Designing a minibinder for a Paenibacillus NIPSNAP protein

The target is a NIPSNAP protein from Paenibacillus, or possibly one domain of it. Its site lies mostly on beta strands, where aromatic and aliphatic side chains sit among charged ones, with loops and helical residues completing the surface.

Target sequence: MGIVFAEYRIDAASRTDYLTWAAVLKQEHARLEVYEGTEQPNLFVEIWSGLSDEEYAALKTARIGGGGGEASDGPADGRLDGWRTMERWVVGGRGKIHMWQFKPIEAEKA

The starting binder, 76 residues with three helices: GSSSSSADEEQQRLGEEGLRLLLENPGNQEEVREEFKRRYRRWYRRHEADEDDDEEEFEFYFKAGWQMLLIVYERQ

The two are predicted to dock like this:
């Protein structure tokens, strides 16, 4: 179980569409928070909490993987707010979506 | 035509190494930030930079990456 970041810049002309899309996405995914840079307008960071390795792998594939042609049974359940919709708004396209995963540090000392 | 996951794996390792540097050097965050910035810049130039990217564009993305590391560090 870990924390996952997805970071990207949204084209200024698409900001309103993105915010509408992100609002629906947050309602559909209780583990998702979305933030905007305080000095970096239109830079957004998704923070996903409690994803398994399998969930992260599926999300990463859907967001930045090469095999994004199948839109069903993926981690993105919303049909109106599918990942293909938002990538059109990303400056530089899906290749400029940056994803990181971190896991809790294990307490090894007894 | 690149191998699909090499850049992604390198980015993932970059984040993990950055967090480890923070954990190992708790009194030296500025030194950690500069070392992480050097590593981030190398990755950025190799995999992300467009031909005409400048320092401002790099700083834009680097600053976000550093903030994400700090968030993870603070949650430890």
């Amino acid at each position: 179980m870990g924390i996952v970041f997805a970071e990207y810049r949204i084209d200024a002309a698409s900001r309103t569409d993105y915010l509408t899309w992100a609002a629906v996405l947050k309602q559909e995914h209780a583990r998702l928070e979305v933030y905007e840079g305080t000095e970096q307008p239109n830079l957004f960071v998704e923070i996903w909490s409690g994803l398994s390795d399998e969930e992260y792998a599926a999300l990463k594939t859907a967001r930045i993987g090469g095999g994004g042609g199948e839109a069903s049974d993926g981690p993105a359940d919303g049909r109106l707010d599918g990942w293909r919709t938002m990538e059109r708004w990303v400056v530089g396209g899906r290749g400029k979506i940056h994803m990181w995963q971190f896991k809790p540090i294990e307490a090894e000392k007894a | 035509g690149s191998s699909s996951s090499s850049a992604d794996e390198e980015q993932q390792r970059l984040g993990e190494e950055g967090l480890r540097l923070l954990l190992e050097n708790p009194g030296n965050q500025e030194e950690v930030r500069e070392e992480f910035k050097r590593r981030y810049r190398r990755w950025y130039r190799r995999h992300e930079a467009d031909e005409d990217d400048d320092e401002e564009e790099f700083e834009f993305y680097f600053k976000a990456g550093w903030q994400m590391l700090l968030i993870v560090y603070e949650r430890q």

All structures here are predicted, and each verdict on binding is computed from their interfaces rather than measured. Every mutant is built on and compared with the working design, the best binder so far.

What happens with V72F and Q76F, when the binder's Val72 in helix 3 rests on target Phe5 and Phe102, and its terminal Gln76 touches target Ile105 and hydrogen-bonds to that backbone? The mutant comes out behind in the prediction. It has no reliable placement on the target; two added rings may be too bulky.

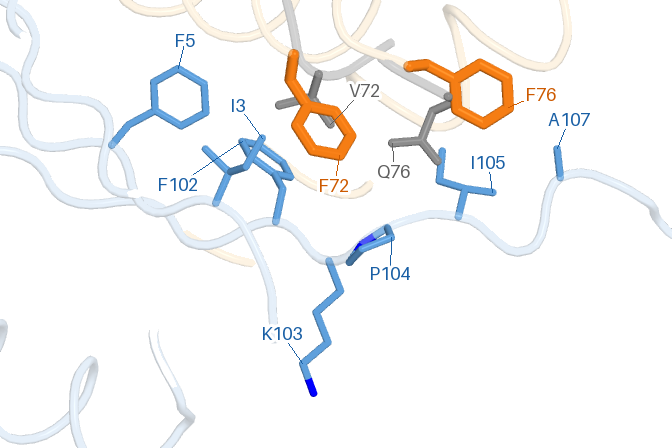
V72F and Q76F near target Phe5, Phe102 and Ile105, with old side chains gray, new ones orange and target residues blue. Here and below, any dashes link polar atoms that lie close in one sampled model; the description keeps to bonds found in a majority of the models.

How does V72L alone fare against the same target Phe5 and Phe102? Predicted binding is weaker. The binding geometry is uncertain, but since leucine is just as oily, the result suggests limited room beside these rings.

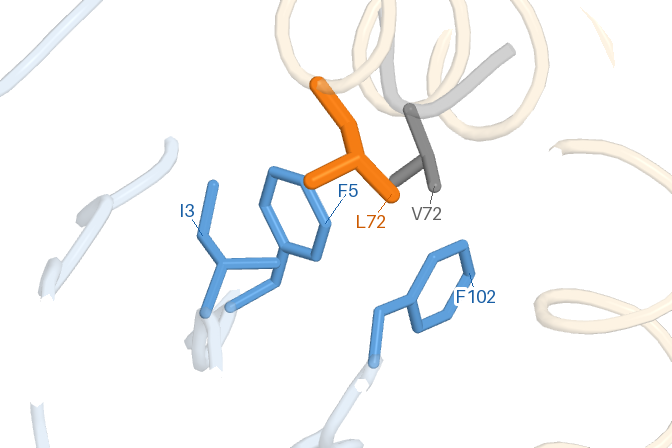
V72L beside target Ile3, Phe5 and Phe102.

What of A64V and Q76I, replacing a helix 3 alanine that lies against target Glu7 and Leu43, and the glutamine at target Ile105? This pair falls behind in the prediction. No dependable complex emerges, so crowding by valine and loss of the glutamine's hydrogen bond are only possible causes.

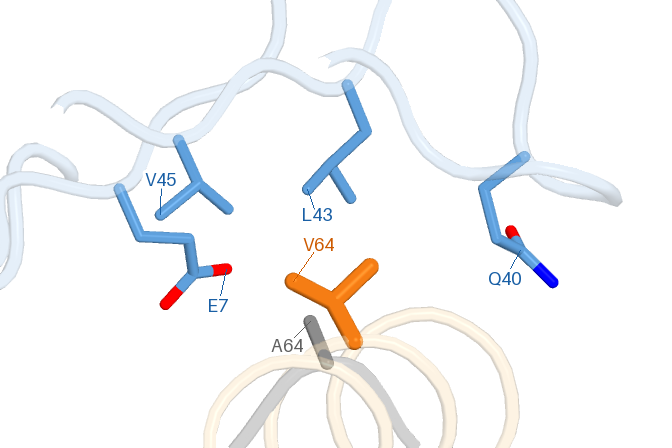
A64V among target Glu7, Gln40, Leu43 and Val45.

What do F36L and F60M do, given that binder Phe36 in helix 2 touches target Trp100, and binder Phe60 in helix 3 meets target Arg9, Gln40 and Leu43? The mutant is predicted to bind more weakly. Its contacts cannot be read with confidence; one or both rings may offer a broad surface that the replacements lack.

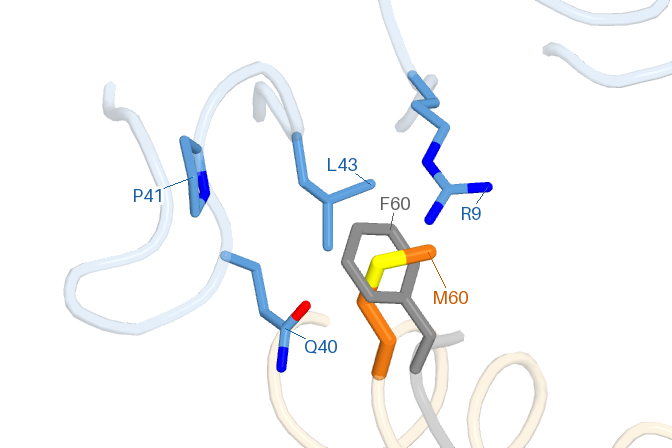
F60M near target Arg9, Gln40 and Leu43.

And Q11L, where the helix 1 glutamine leans on target Trp100 and shares a backbone hydrogen bond with it? This comes out ahead in the prediction and becomes the working design. Leu11 keeps both contacts and also reaches target His98, probably because a nonpolar side chain settles well against the two rings.

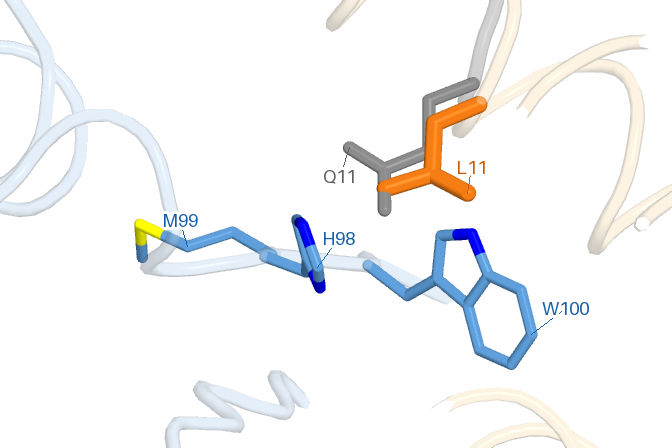
Q11L beside target His98, Met99 and Trp100.

What follows from E59L and M68N in helix 3, where Glu59 has no lasting target contact and Met68 nestles among target Phe5, Glu7, Val45 and Trp100? Predicted binding is about unchanged, and the pair is not adopted. Leu59 grazes target Gln40. Asn68 retains target Phe5 and Trp100, leaves Val45 and hydrogen-bonds to Glu7, which binder Ala64 no longer touches. The polar gain may offset the lost packing.

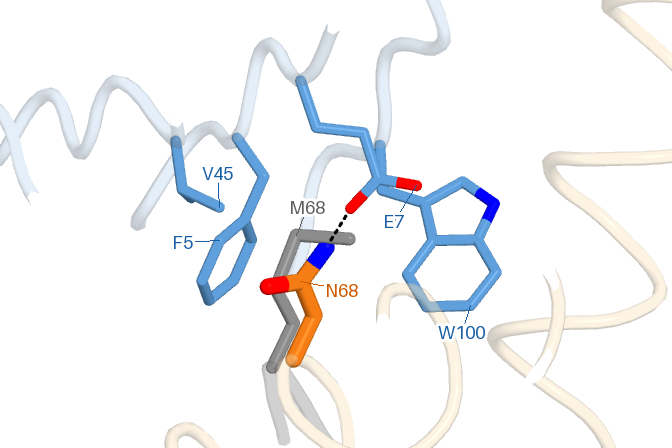
M68N among target Phe5, Glu7, Val45 and Trp100.

How about G15M, at a helix 1 glycine that only brushes target Trp100 and Phe102? The prediction puts it behind. Met15 presses on both rings, and contacts appear elsewhere, but binder Leu11 loses its backbone bond to target Trp100, while binder Asp8 and Gln12 lose packing against target Lys60 and Gln101, respectively. The added bulk seems to displace helix 1.

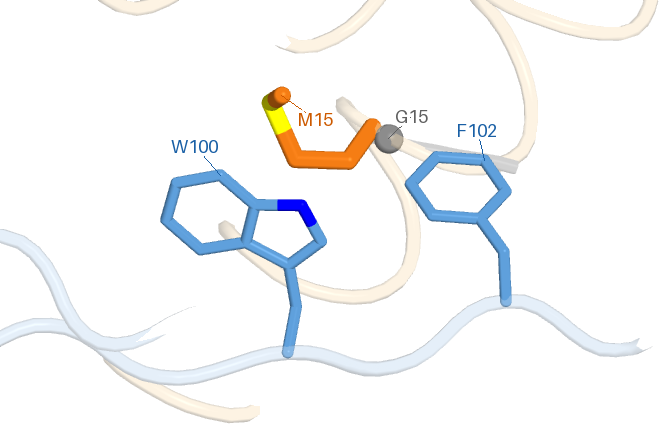
G15M beside target Trp100 and Phe102.

What if M68S replaces the methionine on target Phe5, Glu7, Val45 and Trp100, while L69F replaces the neighboring leucine on target Trp100 and Phe102? Predicted binding is far weaker. No trustworthy arrangement is found. Serine may leave a hollow, or phenylalanine may crowd the target's rings.

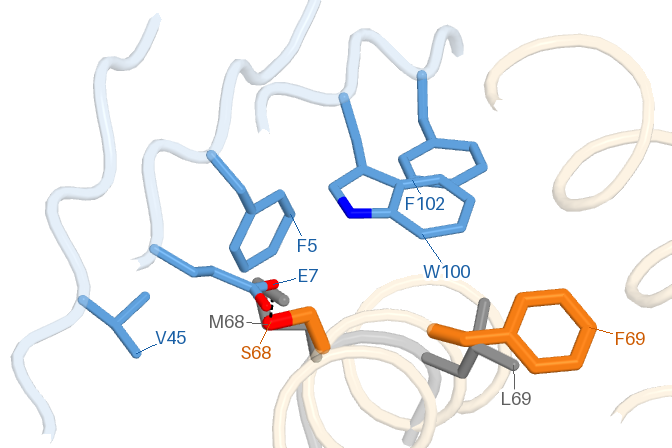
M68S and L69F near target Phe5, Glu7, Trp100 and Phe102.

Where do D8S and E16D lead in helix 1, when Asp8 lies against target Lys60 in a salt bridge and Glu16 skims target Phe102? The mutant is predicted to bind more tightly, so both edits join the working design. Ser8 hydrogen-bonds to target Lys60, and Asp16 lightly touches target Gln101 and Phe102. These contacts do not explain the gain, and neither edit can be credited alone.

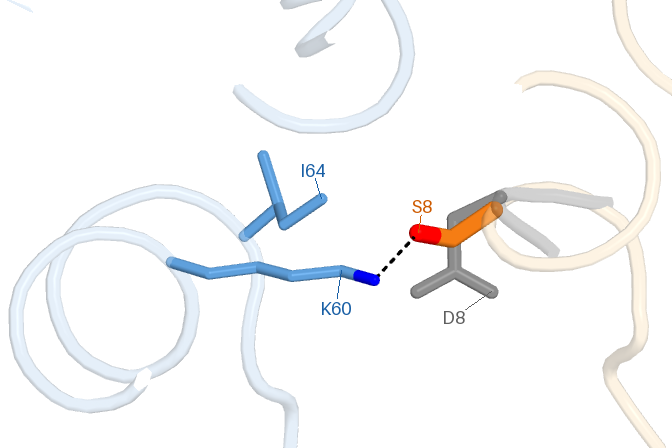
D8S near target Lys60 and Ile64.

What does E48M do to a helix 2 glutamate that touches and hydrogen-bonds to target His98? It lands far behind in the prediction. Met48 lies against target Lys96 and His98 without that bond, and binder Glu57 switches its salt bridge from target Arg9 to Lys96. This patch appears to need a polar partner.

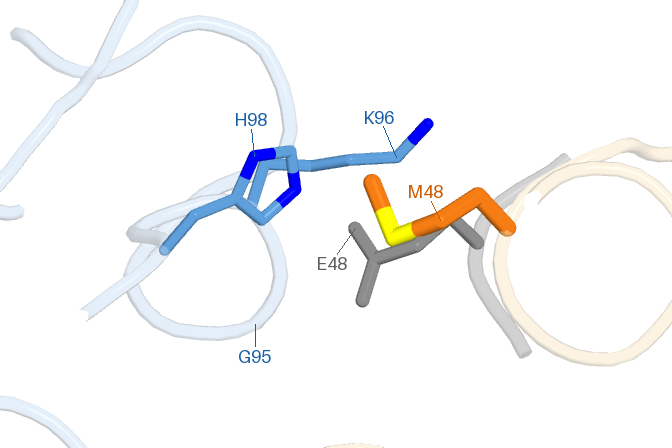
E48M beside target Gly95, Lys96 and His98.

And E48M together with F36R, changing both the glutamate at target His98 and the phenylalanine on target Trp100? This mutant is predicted to bind far more weakly. Its placement is unresolved. E48M alone could account for a large drop, leaving the arginine's effect unclear.

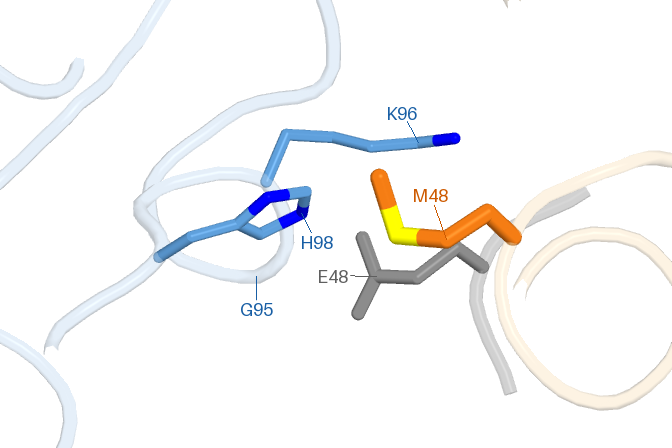
E48M, from the paired edits, near target Lys96 and His98.

How do M68N and V72A fare, shortening the methionine on target Phe5, Glu7, Val45 and Trp100 and the valine on target Phe5 and Phe102? They come out ahead in the prediction, and both are kept. Asn68 hydrogen-bonds to target Glu7 and touches the other three partners, while Ala72 still reaches both phenylalanines. Smaller side chains may seat helix 3 more comfortably, though neither edit is tested alone.

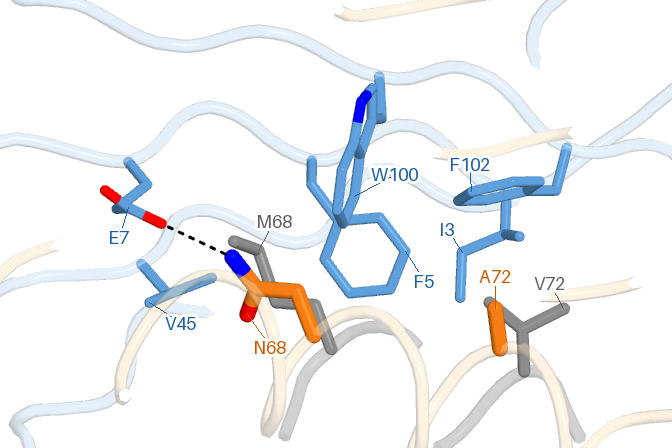
M68N and V72A among target Phe5, Glu7, Val45, Trp100 and Phe102.

What about W43Y, at a helix 2 tryptophan in glancing contact with target His98? Predicted binding tightens, and the working design takes the edit. Tyr43 has no persistent target contact, but binder Glu48 gains a backbone hydrogen bond to target Lys96. The benefit is probably indirect, with the smaller ring letting helix 2 settle.

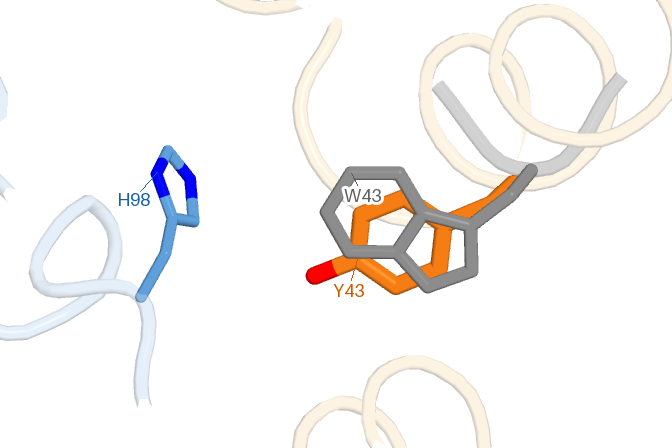
W43Y near target His98.

What comes of A64R and R75K in helix 3, where the alanine meets target Glu7 and Leu43 and the arginine rests on target Ile3? The prediction places this mutant far behind. Both positions keep their partners, Arg64 adds target Val45 and a hydrogen bond to target Gln40, and salt bridges form elsewhere. However, binder Asn68 loses target Val45 and binder Tyr61 loses target Lys96. The bulky Arg64 may disturb the fit, but the contacts do not clearly explain so large a drop.

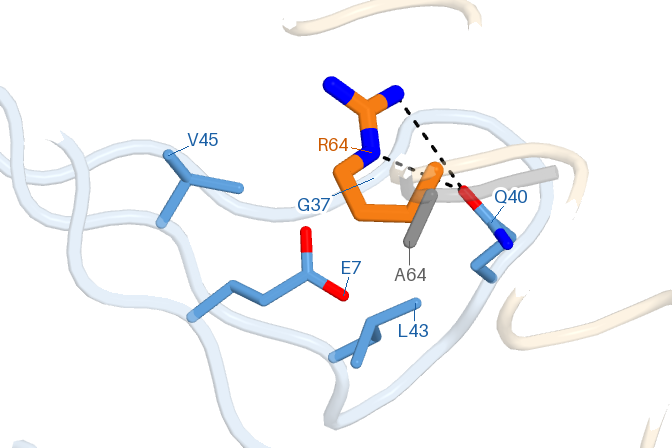
A64R among target Glu7, Gln40, Leu43 and Val45.

How does E48D do, now that Glu48 touches and hydrogen-bonds to target Lys96 and His98 and forms a salt bridge with that lysine? It is predicted to bind more weakly. Asp48 keeps the packing and hydrogen bonds but not the salt bridge, and binder Tyr44 loses its bond to target Lys96. The shorter acid probably lacks the reach.

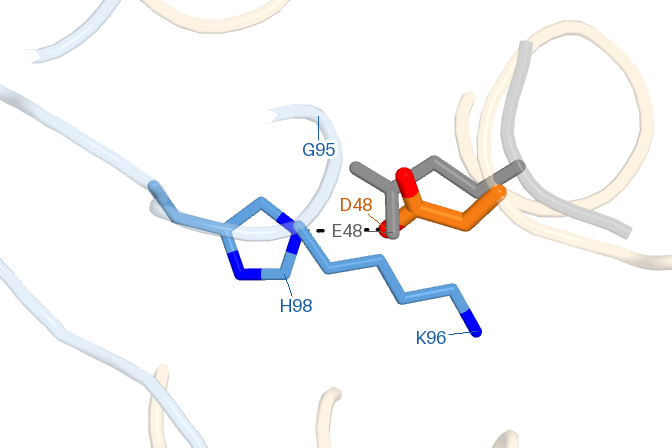
E48D beside target Gly95, Lys96 and His98.

And E48L, at the same glutamate between target Lys96 and His98? It comes out far behind in the prediction. Leu48 keeps the packing and backbone bond but forfeits the salt bridge and the bond to target His98; binder Leu11 and Tyr44 lose hydrogen bonds too. As with methionine, nonpolar contact seems a poor substitute for a carboxylate.

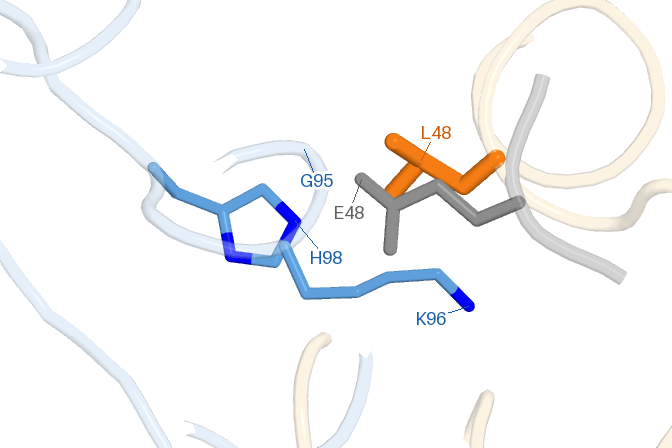
E48L beside target Gly95, Lys96 and His98.

The best design overall carries D8S, Q11L, E16D, W43Y, M68N and V72A, and is predicted to bind far more tightly than the starting binder.

Its sequence: GSSSSSASEELQRLGDEGLRLLLENPGNQEEVREEFKRRYRRYYRRHEADEDDDEEEFEFYFKAGWQNLLIAYERQ

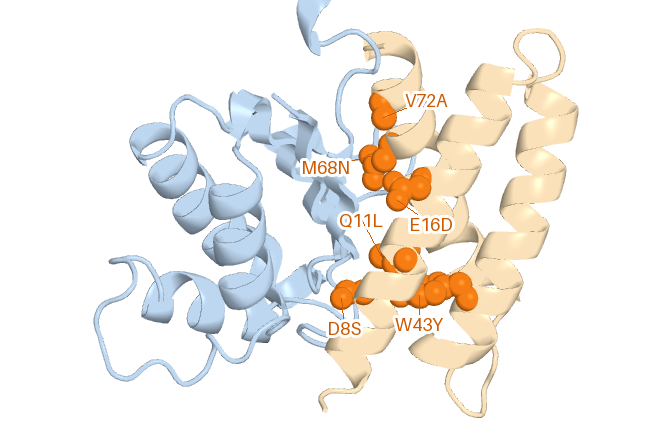
The whole final complex, with the target pale blue, the binder pale orange and side chains that differ from the start as orange spheres.

What, then, does this target want? The predictions favor largely nonpolar cover for target Phe5, Trp100 and Phe102, supplied by binder Leu11, Leu19, Phe36, Leu69, Ile71 and Ala72, with binder Phe60 and Tyr61 extending the interface toward target Leu43 and His98. They favor glutamate at binder position 48, with the charge and length to engage target Lys96 and His98. Binder Asn68 with Ala72, and Ser8 with Asp16, are favored as pairs, although the asparagine's bond to target Glu7 is absent from the final model. Tyrosine is preferred to tryptophan at binder position 43.

The predictions argue against a shorter or nonpolar side chain at binder position 48 and against added bulk at 15 and 72. Less certainly, since those edits come in pairs, they also discourage enlarging binder Ala64 or Leu69 and replacing Phe36, Phe60 or Gln76.